Target, a lipocalin-like domain-containing protein from Flavobacterium: MVLSLFTFANCKNNQDKILGGTWSIKEIRVNQKNFLPFLYVNTFGFHCEDKSAWFHASYFFESDKLANWEVVENNGIFDSIKIKSKIKIYNDSFKIKITKSTESEQLHLIMESKNVYISAYKIVDDY

Starting design, a 63-residue minibinder: MDYEPLPNTEEQRKEAARKGEEVSLREFGMSPEDALLNDDVADKAMELFMNVLDEVGIIRILN

A model of the two together, with the target as the first chain:
């Protein structure tokens, strides 16, 4: 069943490839309040191959290693990501913005939903 | 609210989770996650949960 392996090995588009990997949270707000004190590990990740995602536990809720994500295209522009997670702060649609630092080549991701704002930098590329 | 994070153990993290759930159910009738996302109680929830982390020794509140 070699055909199935080829399907799972290939990302479909450039934005999926860019989002894939491990992101380090620099800033997270929930209802405009700083949420960083509640995170003991400040990373999360997307896997491009199977569209899975993972989020660490906070002090008050369990991790989710089985979340899913999908980029939503609007008029040929990828401007949001829909995340399905048992963790309610991540279980939402987020408007996204990705920029690249000219100095460091570091990718910066802004994700924003009704209640949640996240600023993160990519630290590990997807495998 | 200003704070200083402290080194913490798995035991402290489990205790914080237990106390956070207990306090949130008692004060708001909902989980900590629900309280933080509820516009009416989120400000108070943040304060209470920061106090839980301080009581357990995971952070030190600076004031």
């Amino acid at each position: 069943m070699v055909l199935s392996l080829f399907t799972f090995a290939n990302c479909k588009n450039n934005q999926d490839k860019i989002l894939g990997g491990t992101w380090s949270i620099k800033e997270i707000r929930v209802n405009q309040k700083n949420f960083l004190p509640f995170l003991y590990v400040n990373t999360f990740g997307f896997h491009c191959e199977d569209k899975s995602a993972w989020f660490h536990a906070s002090y008050f809720f369990e991790s989710d290693k089985l979340a899913n994500w999908e980029v939503v295209e609007n008029n040929g522009i990828f401007d949001s990501i829909k995340i399905k997670s048992k963790i309610k702060i991540y279980n939402d649609s987020f408007k996204i913005k990705i920029t690249k630092s000219t100095e460091s080549e570091q990718l910066h991701l802004i994700m924003e939903s009704k209640n949640v704002y996240i600023s993160a930098y990519k630290i590990v590329d997807d495998y | 609210m200003d704070y200083e994070p402290l080194p913490n153990t798995e035991e402290q993290r489990k205790e914080a989770a237990r106390k956070g759930e207990e306090v949130s159910l008692r004060e708001f009738g909902m989980s900590p996650e629900d309280a933080l996302l509820n516009d009416d109680v989120a400000d108070k929830a943040m304060e209470l949960f920061m106090n839980v982390l301080d009581e357990v020794g995971i952070i030190r509140i600076l004031n």

The target's site combines a nonpolar surface (Val30, Phe35, Pro37, Phe38, Tyr40, Tyr59, Phe60, Phe61, Ile89) with polar residues including Asn31, Lys33, Lys88 and Asn115. The binder meets it mainly through its second and third helices. Every structure here is a prediction, and every outcome is inferred from those structures without any measurement.

## Step 1: Position 36

The binder takes valine in place of Leu36, which rests on target Phe35 and hydrogen-bonds through its backbone to target Asn31. The modelled interface improves, and this becomes the running best. Valine keeps the bond and lies against target Val30 instead, so its compact shape may suit that spot. Contacts also shift elsewhere, with binder Leu53 trading target Phe60 for Pro37.

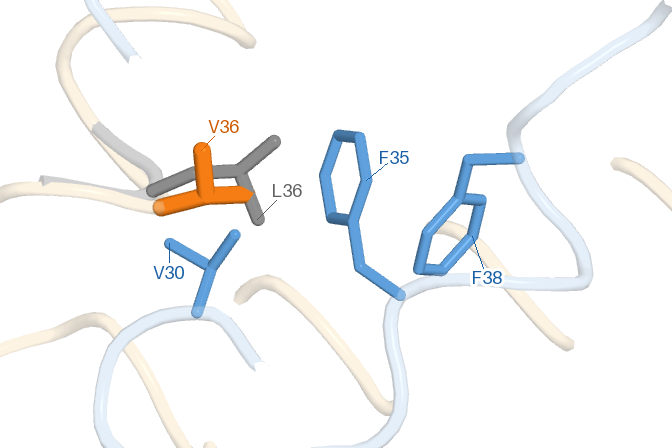
Valine (orange) in place of binder Leu36 (gray), with target Val30, Phe35 and Phe38 (blue). In every panel, a dashed line is a polar contact in that particular model; only those that persist from model to model count as bonds in the text.

## Step 2: Positions 13 and 37

Leucine goes in place of Arg13, which touches target Tyr40 and Tyr59, and isoleucine in place of Leu37, which touches target Lys88, Ile89 and Asn115. Predicted binding is reduced, so neither is kept. Leu13 retains only target Tyr40, and Ile37 only target Lys88. Lost reach at either position could be responsible.

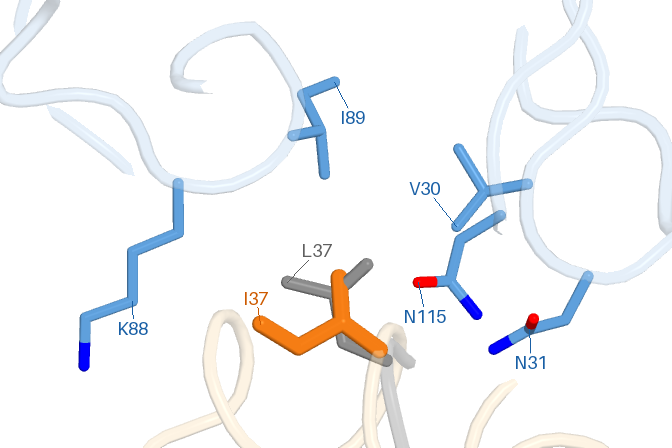
Isoleucine in place of binder Leu37, near target Lys88, Ile89 and Asn115.

## Step 3: Positions 43, 49 and 58

This step puts alanine in place of Asp43 (against target Lys33), tyrosine in place of Phe49 (against target Phe38 and Phe60) and phenylalanine in place of Ile58 (against target Tyr59). The set underperforms in silico and is dropped. Ala43 hardly reaches the lysine, and Phe58 moves to target Tyr40. Tyr49 keeps its partners, though its hydroxyl may sit poorly among nonpolar rings.

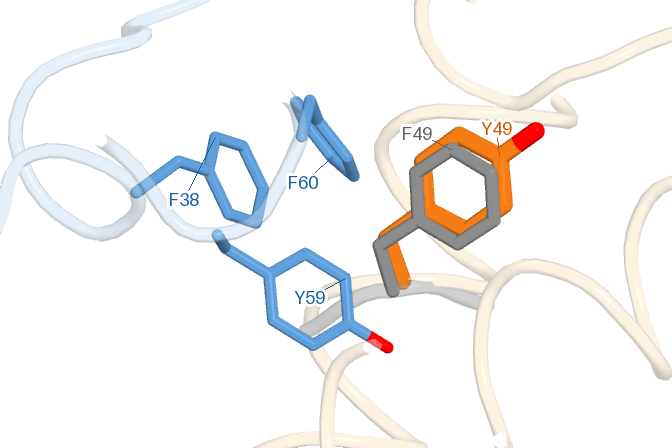
Tyrosine in place of binder Phe49, with target Phe38, Tyr59 and Phe60.

## Step 4: Positions 14 and 46

The swaps are glutamate in place of Lys14, which has no lasting target contact, and phenylalanine in place of Met46, which meets target Val30, Lys33, Phe35 and Phe38 from the third helix. Together they are predicted to stabilize the complex, and both carry forward. Phe46 has the same neighbours, Glu14 gains none, and binder Leu37 now reaches target Val30. A rigid ring plausibly fills this aromatic patch better, although the charge change may contribute.

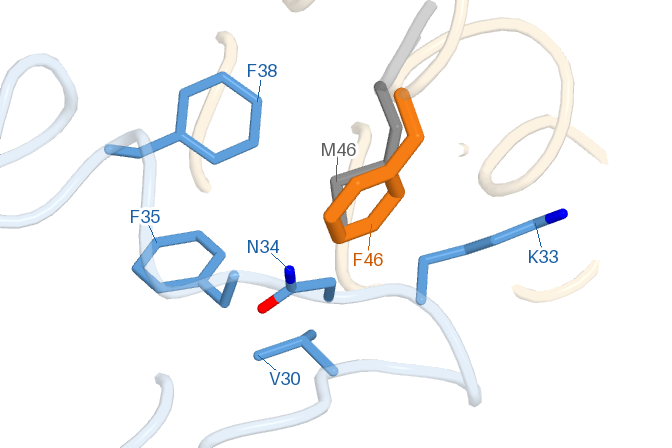
Phenylalanine in place of binder Met46, among target Val30, Lys33, Phe35 and Phe38.

## Step 5: Positions 34, 36 and 42

Here the binder has isoleucine in place of Asp34 (salt-bridged to target Lys88), isoleucine in place of Val36 (on target Val30) and glycine in place of Ala42 (on target Asn31). The modelled interface deteriorates, and the running best stands. Ile34 touches the lysine without pairing with its charge, Ile36 turns to target Phe35, and Gly42 loses contact. Binder Leu37 and Phe46 also leave target Val30. Any of these losses could matter, and glycine may loosen the helix.

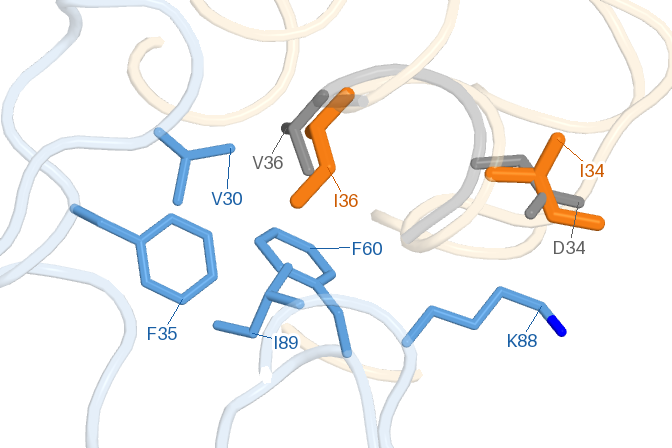
Isoleucines in place of binder Asp34 and Val36, with target Val30, Phe35 and Lys88.

## Step 6: Positions 33 and 36

Glutamine stands in place of Glu33, which lies against target Phe61 and Lys88 and bonds to that lysine's backbone, and tyrosine in place of Val36, beside target Val30. The pair is expected to hurt and is set aside. Gln33 preserves its contacts, while Tyr36 moves to target Phe35 and Phe60, and binder Leu37 and Phe46 lose target Val30. The bulky ring may disturb nearby packing, though the missing charge could also count.

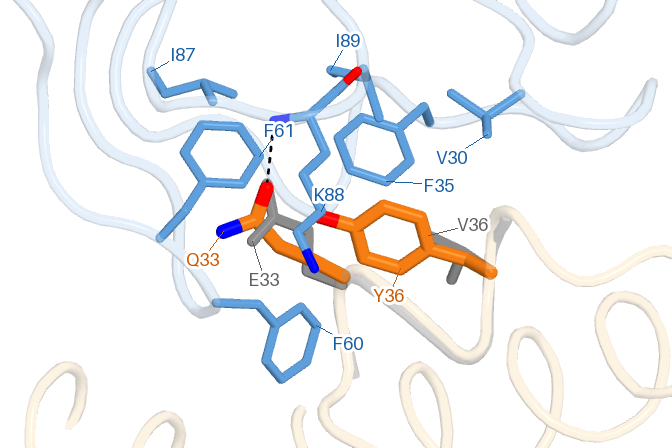
Glutamine and tyrosine in place of binder Glu33 and Val36, with target Val30, Phe35, Phe60, Phe61 and Lys88.

## Step 7: Positions 20, 25 and 51

This step tries alanine in place of Gly20, glutamate in place of Leu25 and tyrosine in place of Asn51, all positions without a persistent target contact. Predicted binding is improved, and all three join the running best. Of these, only Ala20 reaches the target, at Phe60, which binder Val36 now also touches. The added methyl may fill a gap and steady the first helix, but its effect is not isolated.

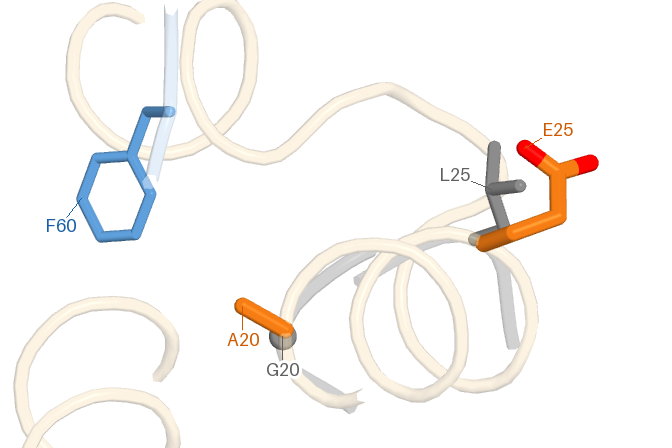
Alanine and glutamate in place of binder Gly20 and Leu25, with target Phe60.

## Step 8: Positions 3, 17 and 53

The binder receives valine in place of Tyr3 (on target Pro37), tyrosine in place of Ala17 (on target Tyr59) and isoleucine in place of Leu53 (on target Pro37, Phe38 and Tyr59). It underperforms in silico by a wide margin and is discarded. Those contacts all survive, and Tyr17 adds target Phe60 and Phe61, so contacts alone do not explain the drop. Crowding by the new ring is one possibility.

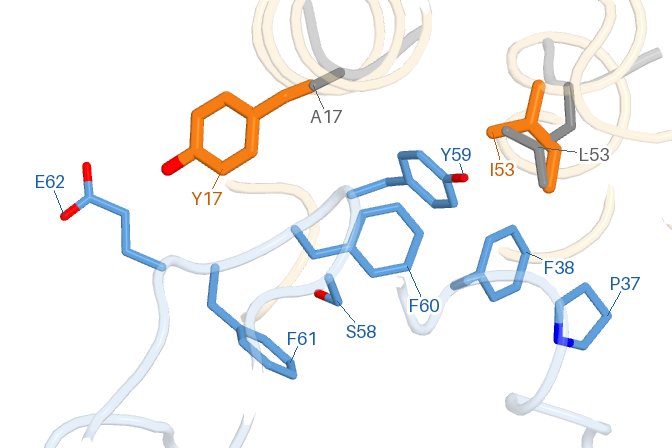
Tyrosine and isoleucine in place of binder Ala17 and Leu53, with target Pro37, Phe38, Tyr59, Phe60 and Phe61.

## Step 9: Position 46

The single swap is tryptophan in place of Phe46, which contacts target Val30, Lys33, Phe35 and Phe38. Predicted binding is essentially unchanged, and phenylalanine stays. Tryptophan gives up target Val30 and Phe35 but hydrogen-bonds to the backbone of target Asn34, while binder Val36 picks up target Phe35. The gains and losses seem to cancel.

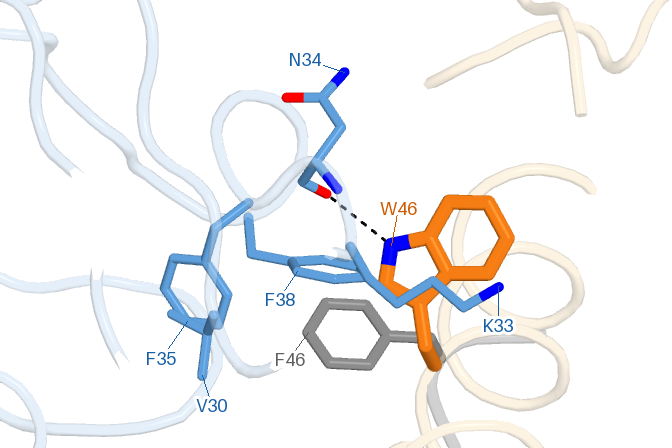
Tryptophan in place of binder Phe46, near target Lys33, Asn34 and Phe38.

## Step 10: Positions 3 and 53

Leucine comes in place of Tyr3, next to target Pro37, and methionine in place of Leu53, which spans target Pro37, Phe38 and Tyr59. This is predicted to destabilize the complex and is not adopted. Leu3 still touches the proline, but binder Met53 and Met50 do not, suggesting that covering its nonpolar ring matters.

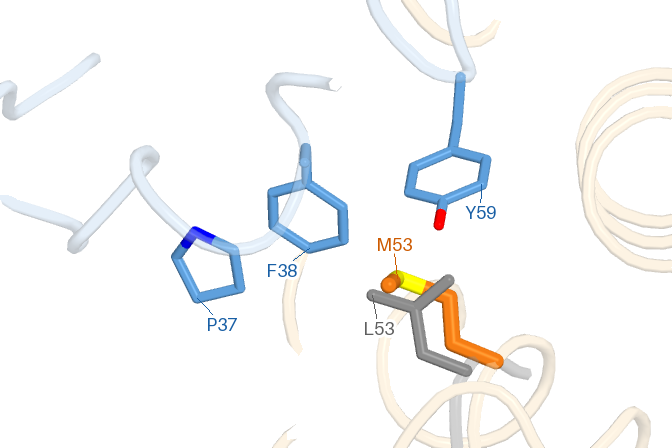
Methionine in place of binder Leu53, with target Pro37, Phe38 and Tyr59.

## Step 11: Positions 33, 43 and 49

The swaps are histidine in place of Glu33 (on target Phe61 and Lys88), glutamate in place of Asp43 (salt-bridged to target Lys33) and tryptophan in place of Phe49 (on target Phe38 and Phe60). The modelled interface deteriorates sharply, and none is retained. Each keeps its neighbours and His33 adds target Ile87, but the salt bridge disappears. Binder Val36 loses target Phe60 and binder Leu37 loses target Val30, perhaps because the larger side chains displace the second helix.

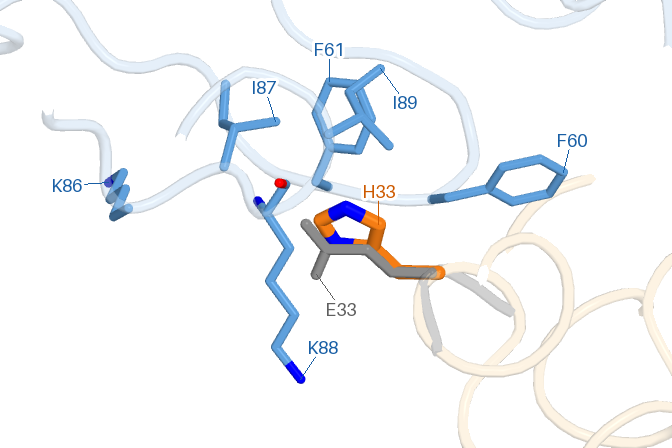
Histidine in place of binder Glu33, with target Phe61, Ile87 and Lys88.

## Step 12: Position 46

Tyrosine is tried in place of Phe46, the ring lying against target Val30, Lys33, Phe35 and Phe38. It performs about equally in silico, leaving the running best as it is. Tyr46 holds only target Lys33 and Phe38, with binder Val36 again taking up target Phe35. The position appears to tolerate different aromatic rings.

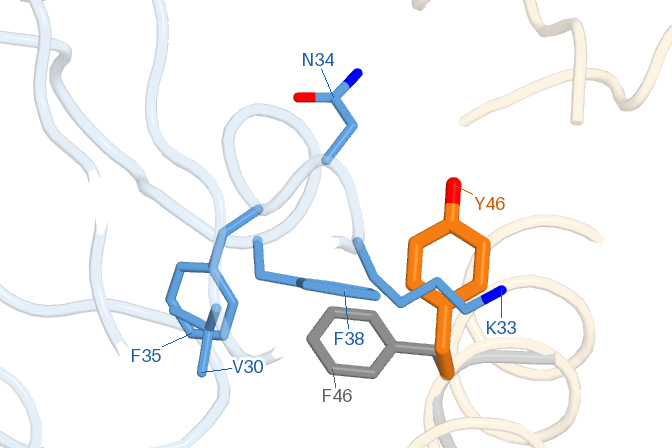
Tyrosine in place of binder Phe46, near target Lys33, Phe35 and Phe38.

## Step 13: Position 43

Valine goes in place of Asp43, which forms a salt bridge with target Lys33. The swap is expected to make little difference, and aspartate remains. Valine rests against the lysine with no charge to offer, so this bridge seems dispensable, possibly because water competes for both charges.

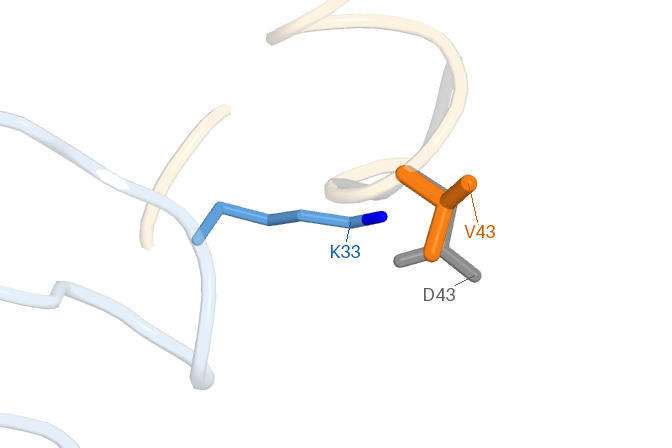
Valine in place of binder Asp43, beside target Lys33.

## Step 14: Positions 16 and 37

This step places valine in place of both Ala16 (on target Tyr59) and Leu37 (on target Val30, Lys88, Ile89 and Asn115). Predicted binding is reduced, and the pair is dropped. Val16 keeps the tyrosine, although binder Ala17 loses it, and Val37 only grazes the target. As with isoleucine earlier, a side chain branching close to the backbone seems to lack leucine's reach at position 37.

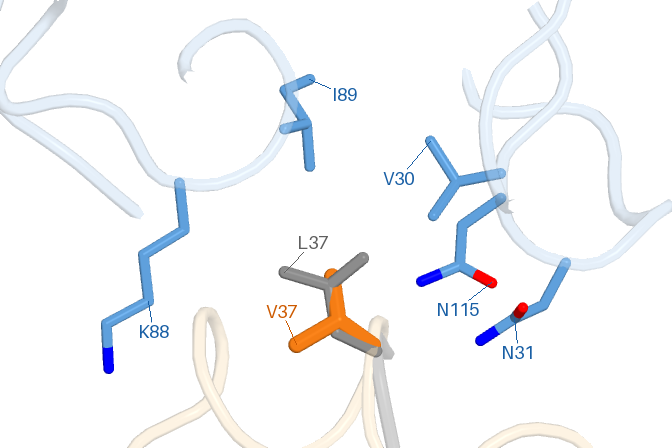
Valine in place of binder Leu37, with target Val30, Lys88, Ile89 and Asn115.

## Step 15: Position 38

Serine sits in place of Asn38, a binder loop residue that just brushes target Asn31. The modelled interface holds steady, and the swap is not carried forward. Serine makes the same marginal contact, so this side chain probably contributes little.

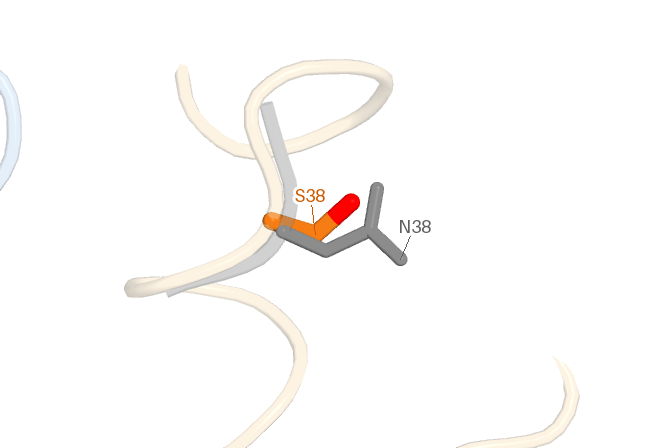
Serine in place of binder Asn38, with no target residue near enough to draw.

## Step 16: Positions 3 and 33

The binder takes asparagine in place of Tyr3, on target Pro37, and aspartate in place of Glu33, on target Phe61 and Lys88. The combination is expected to hurt, so the running best is retained. Both new residues scarcely reach the target, and the hydrogen bond to the backbone of target Lys88 is gone. Aspartate preserves the charge, which points to length at position 33, though losing the tyrosine may share the blame.

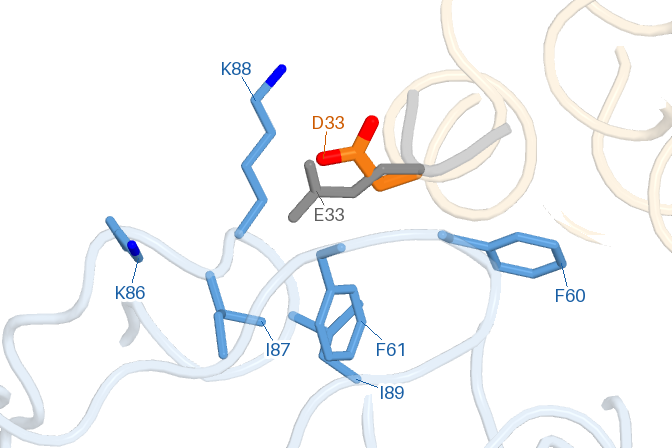
Aspartate in place of binder Glu33, with target Phe60, Phe61 and Lys88.

## Step 17: Positions 37 and 53

Glutamate goes in place of Leu37 (on target Val30, Lys88, Ile89 and Asn115) and serine in place of Leu53 (on target Pro37, Phe38 and Tyr59). These swaps are predicted to destabilize the complex severely, and neither is kept. Glu37 touches target Ile89 and bonds through its backbone to target Asn31, while Ser53 hydrogen-bonds to target Tyr59. The new bonds apparently cannot repay the lost nonpolar packing.

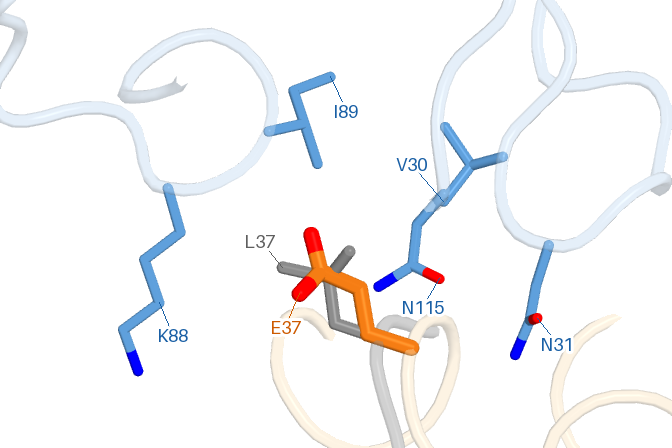
Glutamate in place of binder Leu37, with target Val30, Asn31, Lys88 and Ile89.

## The resulting design and what the predictions favor

The overall best is the design from step 7: MDYEPLPNTEEQREEAARKAEEVSEREFGMSPEDAVLNDDVADKAFELFMYVLDEVGIIRILN

It carries Glu14, Ala20, Glu25, Val36, Phe46 and Tyr51, and far outperforms the start in silico, with a confidently predicted interface.

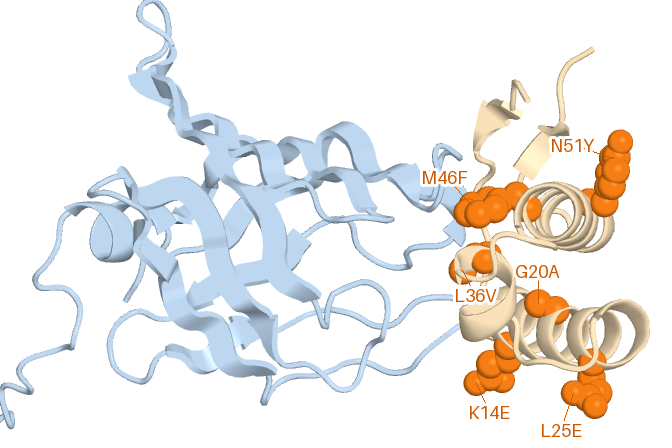
The final complex, with the target pale blue, the binder pale orange and side chains that differ from the start as orange spheres.

The predictions favor closely fitted nonpolar side chains. On the binder's second helix, that means valine at 36 against target Val30, the only gain traced to a single swap, and leucine at 37 reaching target Lys88, Ile89 and Asn115. Nearby, binder Glu33 is long enough to bond to the backbone of target Lys88, and binder Asp34 pairs with its charge. On the third helix, the models favor an aromatic ring at 46, phenylalanine at 49 and leucine at 53, all around target Phe38. Alanines at binder positions 16, 17 and 20 appear to suit the close approach to target Tyr59 and Phe60. Binder position 38 tolerates serine, and 43 tolerates valine.

The predictions disfavor shorter-reaching or polar residues at binder positions 37 and 53, a shorter acid at 33, and extra bulk at 17, 36 or 49. These cautions come from combined swaps, so each position's share remains an inference.